Researcher: How does a nanobody grip a site that mixes acidic loops, basic side chains and greasy helical surfaces? The target is a bacterial ParB domain protein nuclease, possibly just one domain of it.

Target: MNIFIKDILSIQPSQLYINKEKLGRVNKYLDSVNIEDINPLPIKKIGNNIFFTDGHTRAYALYKRGIRKIKVYWDKDDLDWDFYLNCVCLCKEEKIYSIKDLEDKIVDPEDYFELWIKRCEKMYDDLKASSN

Starting nanobody: QVKLEESGGGSVQAGGSLRLSCAASGHIYDDYYMGWFRQVPGKEREGVARITSFGGFTWYADSVRDRFTISQDNAKNTVYLQMNSLKLEDTAIYYCTLSRLISDRFGRDGQVWGQGTQVTVSS

In silico complex, binder last:
């Protein structure tokens, strides 16, 4: 795994919301560890897009702690990148261009599931139905 | 790399109960489902139950609804499957799984799989 450093604000989110309960757990974790022991965050580059594939809550929590340079690695999982690009497009449409823009998107767990997870599932199903 | 360690399988008479456990370790994704699939040899595997890592939202197959309960201990990254009122048709190899919450799977398949644990229900 090749780990390198990027400016946290230079990375495009692919997630429109932050789960408030998860944010609390992440903050508790970050209080208990040395910064150099924090696992790197996964990113992907497709065309001109460099975006987070996971770890938005952790990235947001680090940003709020004043951390701007984070450890990242290229996500090599075999995922549906067309679906992820649709998520990136949705974030840009809502003017979410970096992790700092998620400040007004912190929601309780039920809203996170209903507003984001179910939405993503429907968006994926719609994408696959159209592609048939 | 995520690793799954599962336990709790075994033999029980019909109407009995078993509790399966699965602990996740390593580089766990920030958002994930954990859950259980089962497979009768020679048949396709089927989803049994899954739970989100945060919020605790659950799903159950119709065949196990109201008999099985999935739960989690987030401090230990561990999920449990309480299997009550077991039937002969519940006999299978049970696999713990973990997958990203936002992915092309949405808990409908696993990215990471345990080795499986045998559950045998006899009359």

Modeller: It has to accommodate both charges while covering nonpolar surface. All structures and binding effects here are computed, not measured. Numbering is sequential along each chain, with no antibody scheme. Edited residues are the binder's, and the residues they touch are the target's.

Researcher: The first round is S99G, at a CDR3 serine with no steady target contact. Is the variant predicted to bind more strongly?

Modeller: No, it appears to bind more weakly, and its placement is uncertain. Contacts don't explain this, though glycine may loosen the loop.

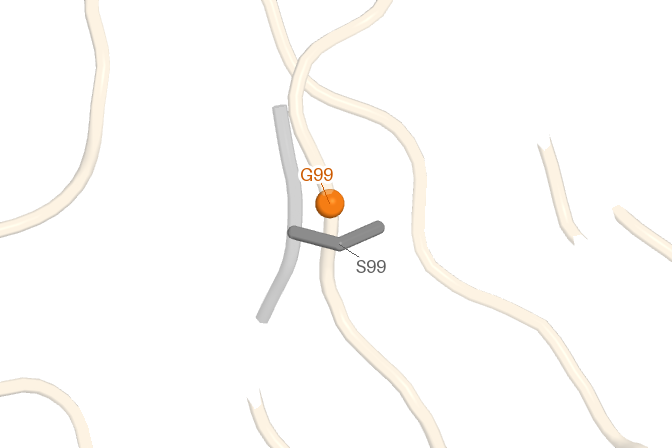
Close-up of S99G, with the old side chain gray and the new orange; target residues, blue in close-ups, are too distant to appear. Only one of the repeated predictions is pictured each time, with dashes for its possible hydrogen bonds; only those that persist from model to model count as bonds in the text.

Researcher: In CDR3, R105 grazes target D78, F106 rests on F83, C120, E121 and Y124, and R108 pairs with E121 and D125. Should R105V+F106V+R108N be avoided?

Modeller: No, it boosts predicted binding and is kept. The pose shifts: V105 meets I117, C120 and E121, V106 covers F83 and Y124, and N108 hydrogen-bonds to the D78 backbone. Compact nonpolar groups may suit this helix, but no single edit can take the credit.

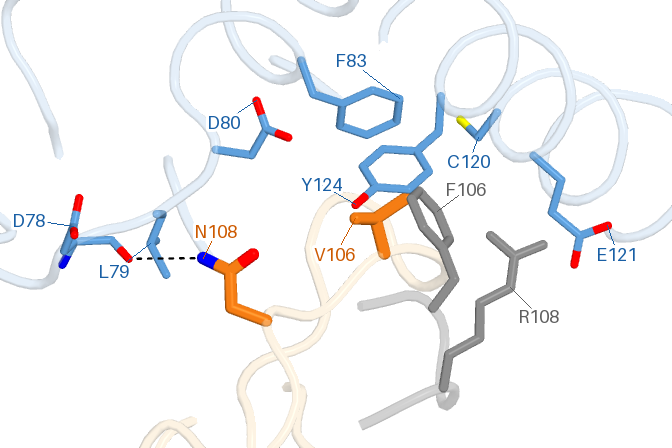
F106V+R108N beside target D78, F83, E121 and Y124.

Researcher: In CDR1, Y29 hydrogen-bonds to target D77, while D30 contacts D54 and G55 and salt-bridges R58. N108 holds the D78 backbone. True or false: Y29T+D30Y+N108I would favor binding over the best design so far.

Modeller: False; predicted binding is far weaker, with no reliable pose. Plausibly, threonine is too short, tyrosine lacks the charge for R58, and isoleucine's side chain cannot hydrogen-bond.

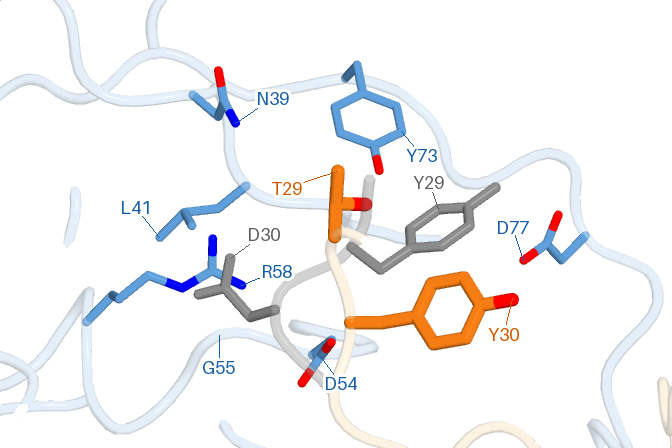
Y29T+D30Y near target D54, R58 and D77.

Researcher: Y29M+V106N+Q111V replaces the tyrosine bonded to target D77, the valine on F83 and Y124, and a CDR3 glutamine brushing D77 and L79. Is stronger binding predicted?

Modeller: No, it appears much weaker, and the binder cannot be placed confidently. Losing the tyrosine hydroxyl or putting a polar amide against aromatic rings could be responsible.

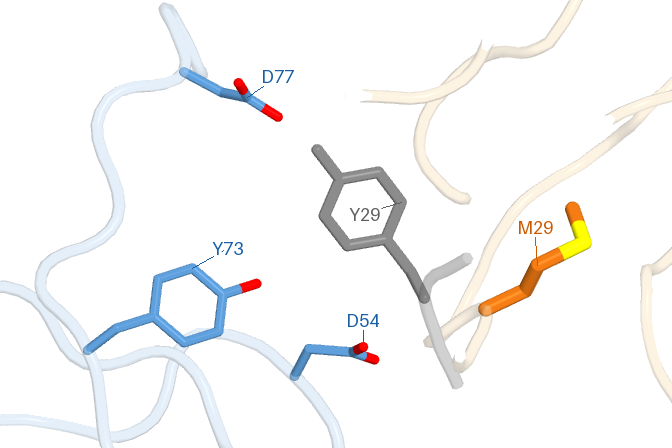
Y29M laid onto the earlier pose, with target D54, Y73 and D77.

Researcher: I102 in CDR3 lies against target D80, F83 and Y84. Should I102L be avoided?

Modeller: In this design, yes: modelled binding drops sharply, leaving no dependable pose. Leucine only moves a branch, so the loop may be sensitive to shape here.

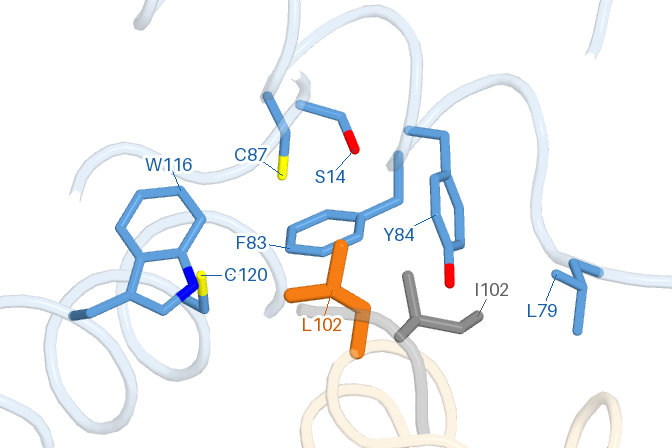
I102L among target L79, F83, Y84 and W116.

Researcher: Neighboring S103 hydrogen-bonds to the target's S14 backbone, and both touches W116 and bonds to it through its own backbone. True or false: S103R would favor binding.

Modeller: False; it is expected to disfavor binding heavily. No trustworthy pose emerges, but arginine probably needs more room than serine's niche offers.

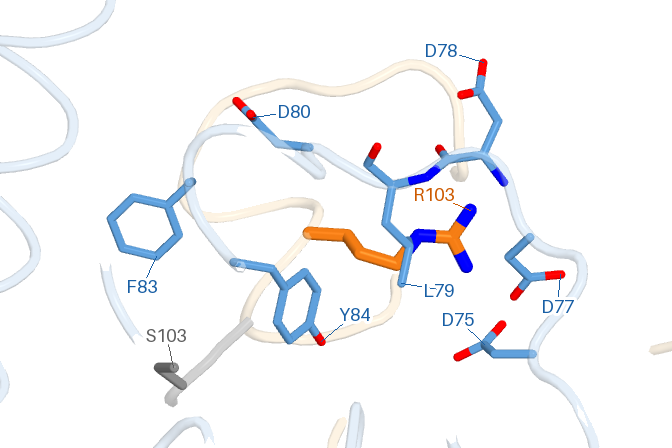
S103R laid onto the earlier pose, near target D77, L79, F83 and Y84.

Researcher: F57 in CDR2 has no steady contact, I102 touches target D80, F83 and Y84, and D104 bonds with K22 and Y112. Is F57L+I102L+D104G predicted to bind more strongly?

Modeller: Yes, it appears to, and becomes the best design so far. L57 stays free, L102 meets L79, F83 and Y84, and G104 skims Q15. Binder H27 also gains target P40. Since I102L alone hurts, context matters; perhaps glycine lets the loop accommodate leucine.

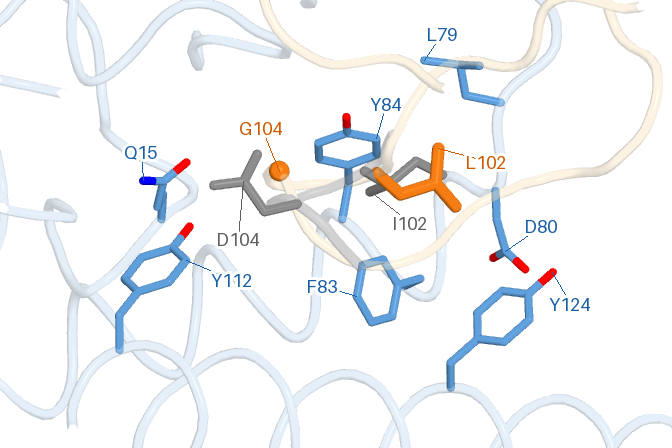
I102L+D104G with target Q15, L79, F83, Y84 and Y112.

Researcher: T52 in CDR2 now has no stable partner. Should T52N be avoided?

Modeller: Yes, predicted binding drops. N52 finds no partner either, but the pose shifts. Binder L57 gains target F113, while binder H27, F54 and L102 lose N39, E21 and L79 respectively, suggesting an indirect cost.

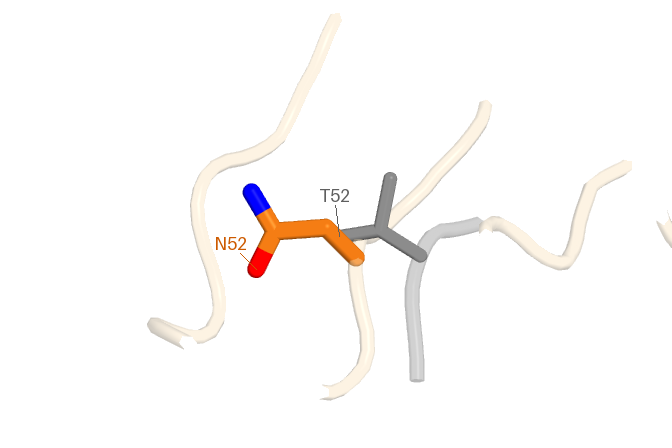
T52N, with no target residue near enough to draw.

Researcher: F54 in CDR2 leans on target E21, K22 and R25, and S103 hydrogen-bonds with S14, Y84 and W116. True or false: F54Y+S103F would favor binding.

Modeller: False; computed binding weakens. Y54 adds hydrogen bonds to E21 and the K22 backbone. F103 settles on F83, C120, E121 and Y124, while binder V105 loses C120. The new contacts may not repay the loss of serine's bonds.

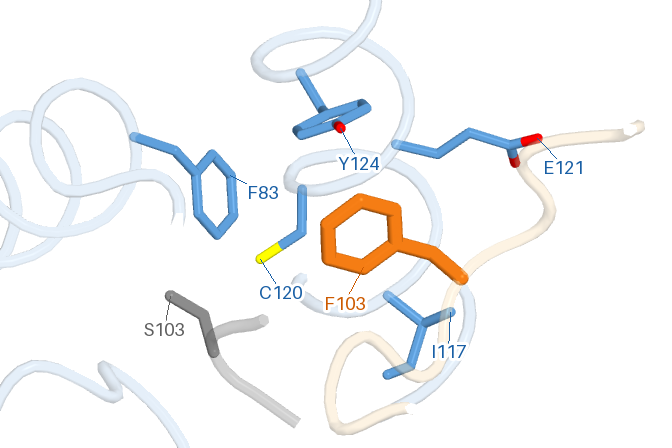
S103F, with the old binder laid onto the new pose, beside target F83, C120 and Y124.

Researcher: S99G+G110Y changes two CDR3 residues without steady target contacts. Is it predicted to bind more strongly?

Modeller: Yes, it appears stronger, and both edits carry forward. Neither gains a partner, though binder L102 reaches target Y124. S99G hurts in the starting design, so G110Y or the intervening edits may alter how the loop sits.

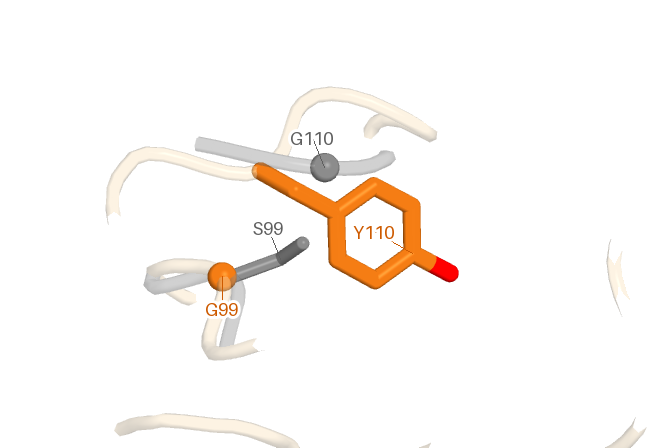
S99G+G110Y, with no target residue within drawing range.

Researcher: Y29 still bonds to target D77, and G104 just brushes I117. Should Y29F+G104R be avoided?

Modeller: Yes, predicted binding falls steeply and the pose is unresolved. Phenylalanine lacks the hydroxyl for D77, and arginine may crowd or stiffen the loop; either could explain it.

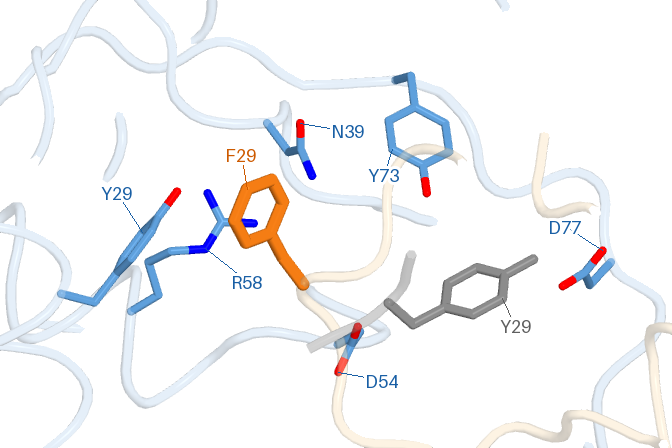
Binder Y29F laid onto the earlier pose, near target D54, Y73 and D77.

Researcher: D31 in CDR1 salt-bridges target K22 and makes a backbone bond to D54. S103 contacts S14, F83 and W116, and V105 touches C120, E121 and Y124. True or false: D31H+S103I+V105I would favor binding.

Modeller: False; modelled binding is far poorer, without a credible pose. Likely costs include the lost charge pair and extra bulk in CDR3.

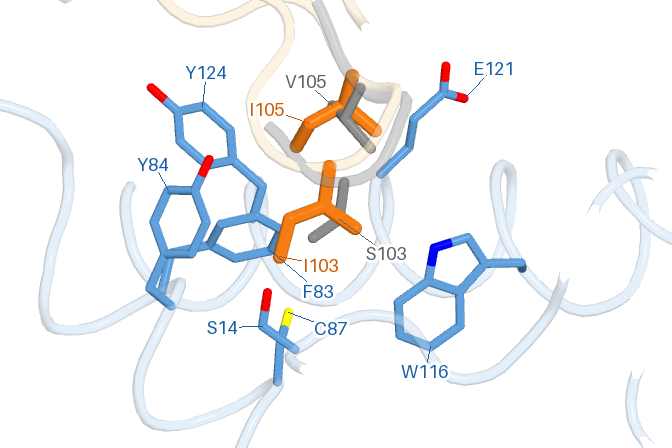
S103I+V105I near target S14, W116, E121 and Y124.

Researcher: L57F+L102I+V105R restores three starting residues. L57 is free, L102 touches target L79, F83, Y84 and Y124, and V105 sits as before. Is stronger binding predicted?

Modeller: No, it appears weaker. F57 stays free, I102 keeps only F83 and Y84, and R105 salt-bridges E121 while touching F83 and Y124. Binder S103 loses its backbone bond to W116. The added charge pair seemingly cannot offset those losses.

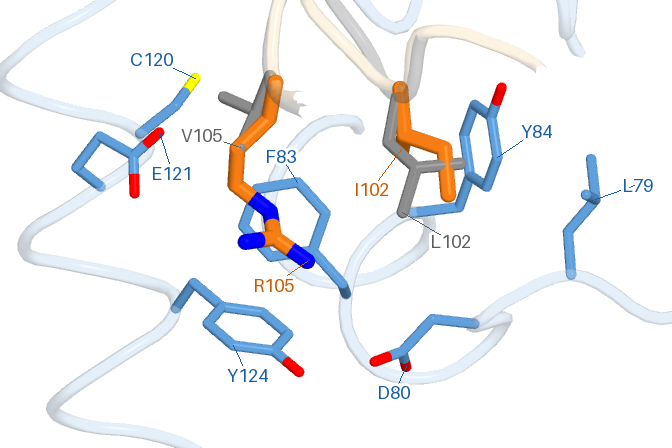
L102I+V105R beside target F83, Y84, E121 and Y124.

Researcher: Y33 in CDR1 makes no lasting target contact. Should Y33I be avoided?

Modeller: No, it boosts predicted binding and is kept. I33 has no partner either, so the effect is probably indirect. Binder D30 regains a backbone bond to target K22, binder L57 meets F113, and binder L102 gains C120 while leaving L79, Y84 and Y124.

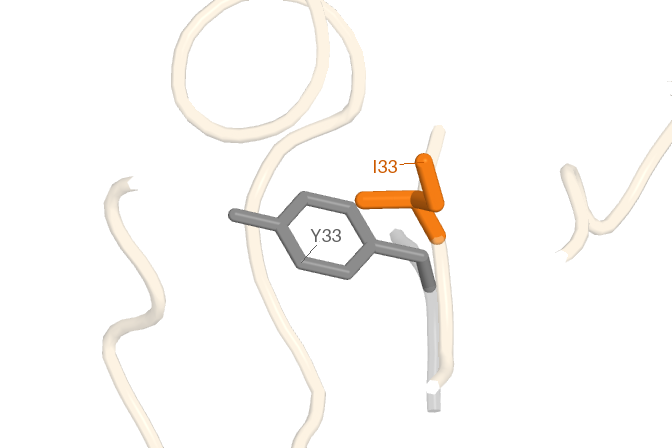
Y33I, with no target residue close enough to show.

Researcher: L57 now touches target F113, and L102 covers F83, W116 and C120. R100 in CDR3 salt-bridges D75 and D77 and contacts T53 and L79. True or false: L57F+R100E+L102F would favor binding.

Modeller: False; expected binding is much weaker, with no convincing placement. Glutamate would probably repel the two aspartates, although the added rings may also contribute.

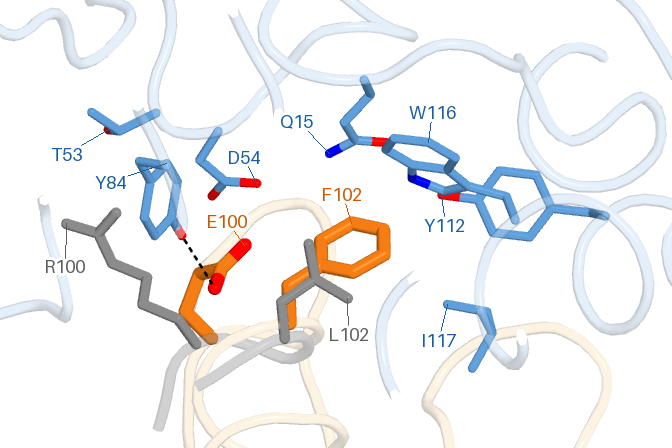
R100E+L102F near target T53, D54, Y84 and W116.

Researcher: L102F+V106I changes that same leucine and the valine lying on target F83, C120, E121 and Y124. Is it predicted to bind more strongly?

Modeller: No, it appears far weaker, even with R100 intact. F102 retains only F83, and I106 hardly reaches Y124. Binder H27 gains a bond to Y73, but binder D30 loses its bond to K22. Larger side chains seem to fit this surface less closely.

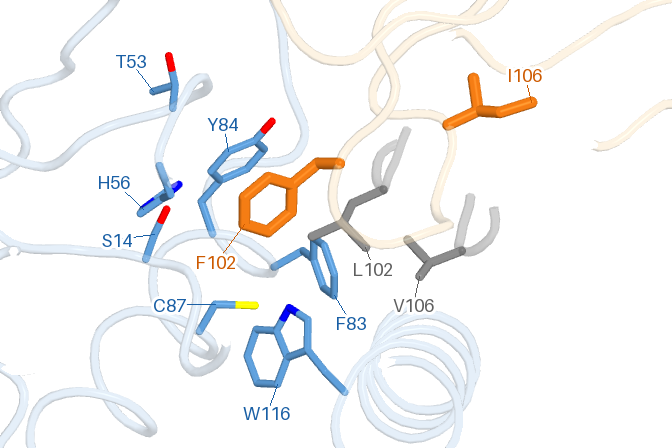
L102F+V106I with target F83, Y84 and W116.

Researcher: Y29 bonds to target D77, D31 pairs with K22 but sits near like-charged D54, and F54 covers E21, K22 and R25. Should Y29H+D31S+F54D be avoided?

Modeller: Not necessarily; it is predicted to be about neutral, so the best design so far stays. H29 touches target D54 and bonds to Y73, S31 hydrogen-bonds to target K22 and D54, and the binder's new D54 salt-bridges K22. These polar contacts may balance those lost.

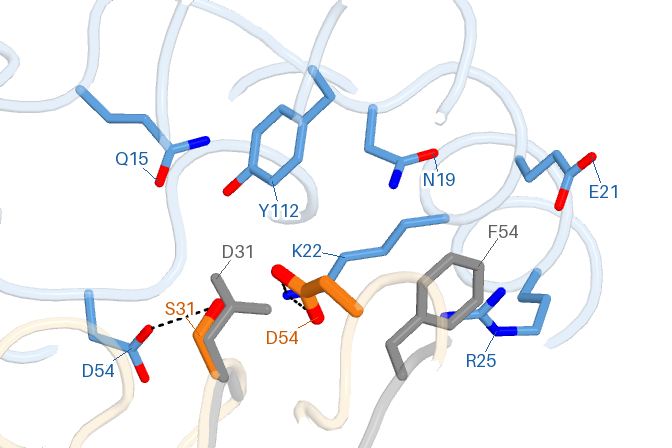
D31S+F54D near target E21, K22, R25 and D54.

Researcher: Which design is best overall?

Modeller: The one carrying Y33I+F57L+S99G+I102L+D104G+R105V+F106V+R108N+G110Y. It is predicted to bind far better than the start, with a confidently modelled interface.

Its sequence: QVKLEESGGGSVQAGGSLRLSCAASGHIYDDYIMGWFRQVPGKEREGVARITSFGGLTWYADSVRDRFTISQDNAKNTVYLQMNSLKLEDTAIYYCTLGRLLSGVVGNDYQVWGQGTQVTVSS

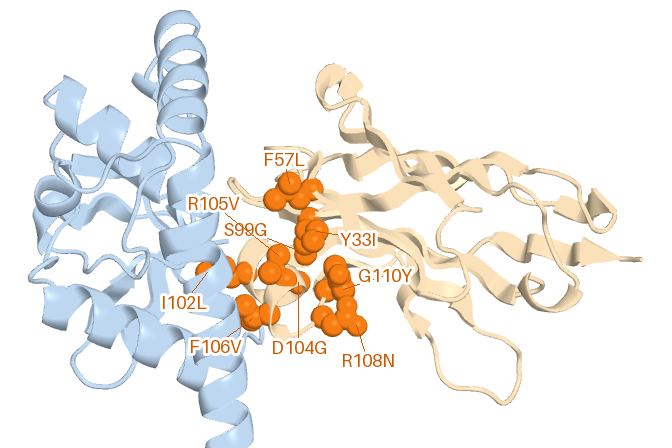
The final complex, target pale blue and binder pale orange, with side chains that differ from the start as orange spheres.

Researcher: What does this target want from a binder?

Modeller: The predictions favor polar anchors beside compact nonpolar packing. Binder R100 supplies positive charge for target D75 and D77, binder D30 negative charge for R58, and binder Y29 a hydrogen bond to D77. Binder D31 and F54 engage the region around target K22, though positions 29, 31 and 54 tolerate a joint polar replacement.

On the target's helical patch of F83, W116, C120, E121 and Y124, they favor binder leucine at 102 and valines at 105 and 106, with small S103 and G104 between. Leucine's benefit depends on its surroundings, and noncontacting positions such as 33 also matter. They disfavor bulk at 103, phenylalanine at 102 and stripping the polar anchors, although much of that evidence comes from combined edits.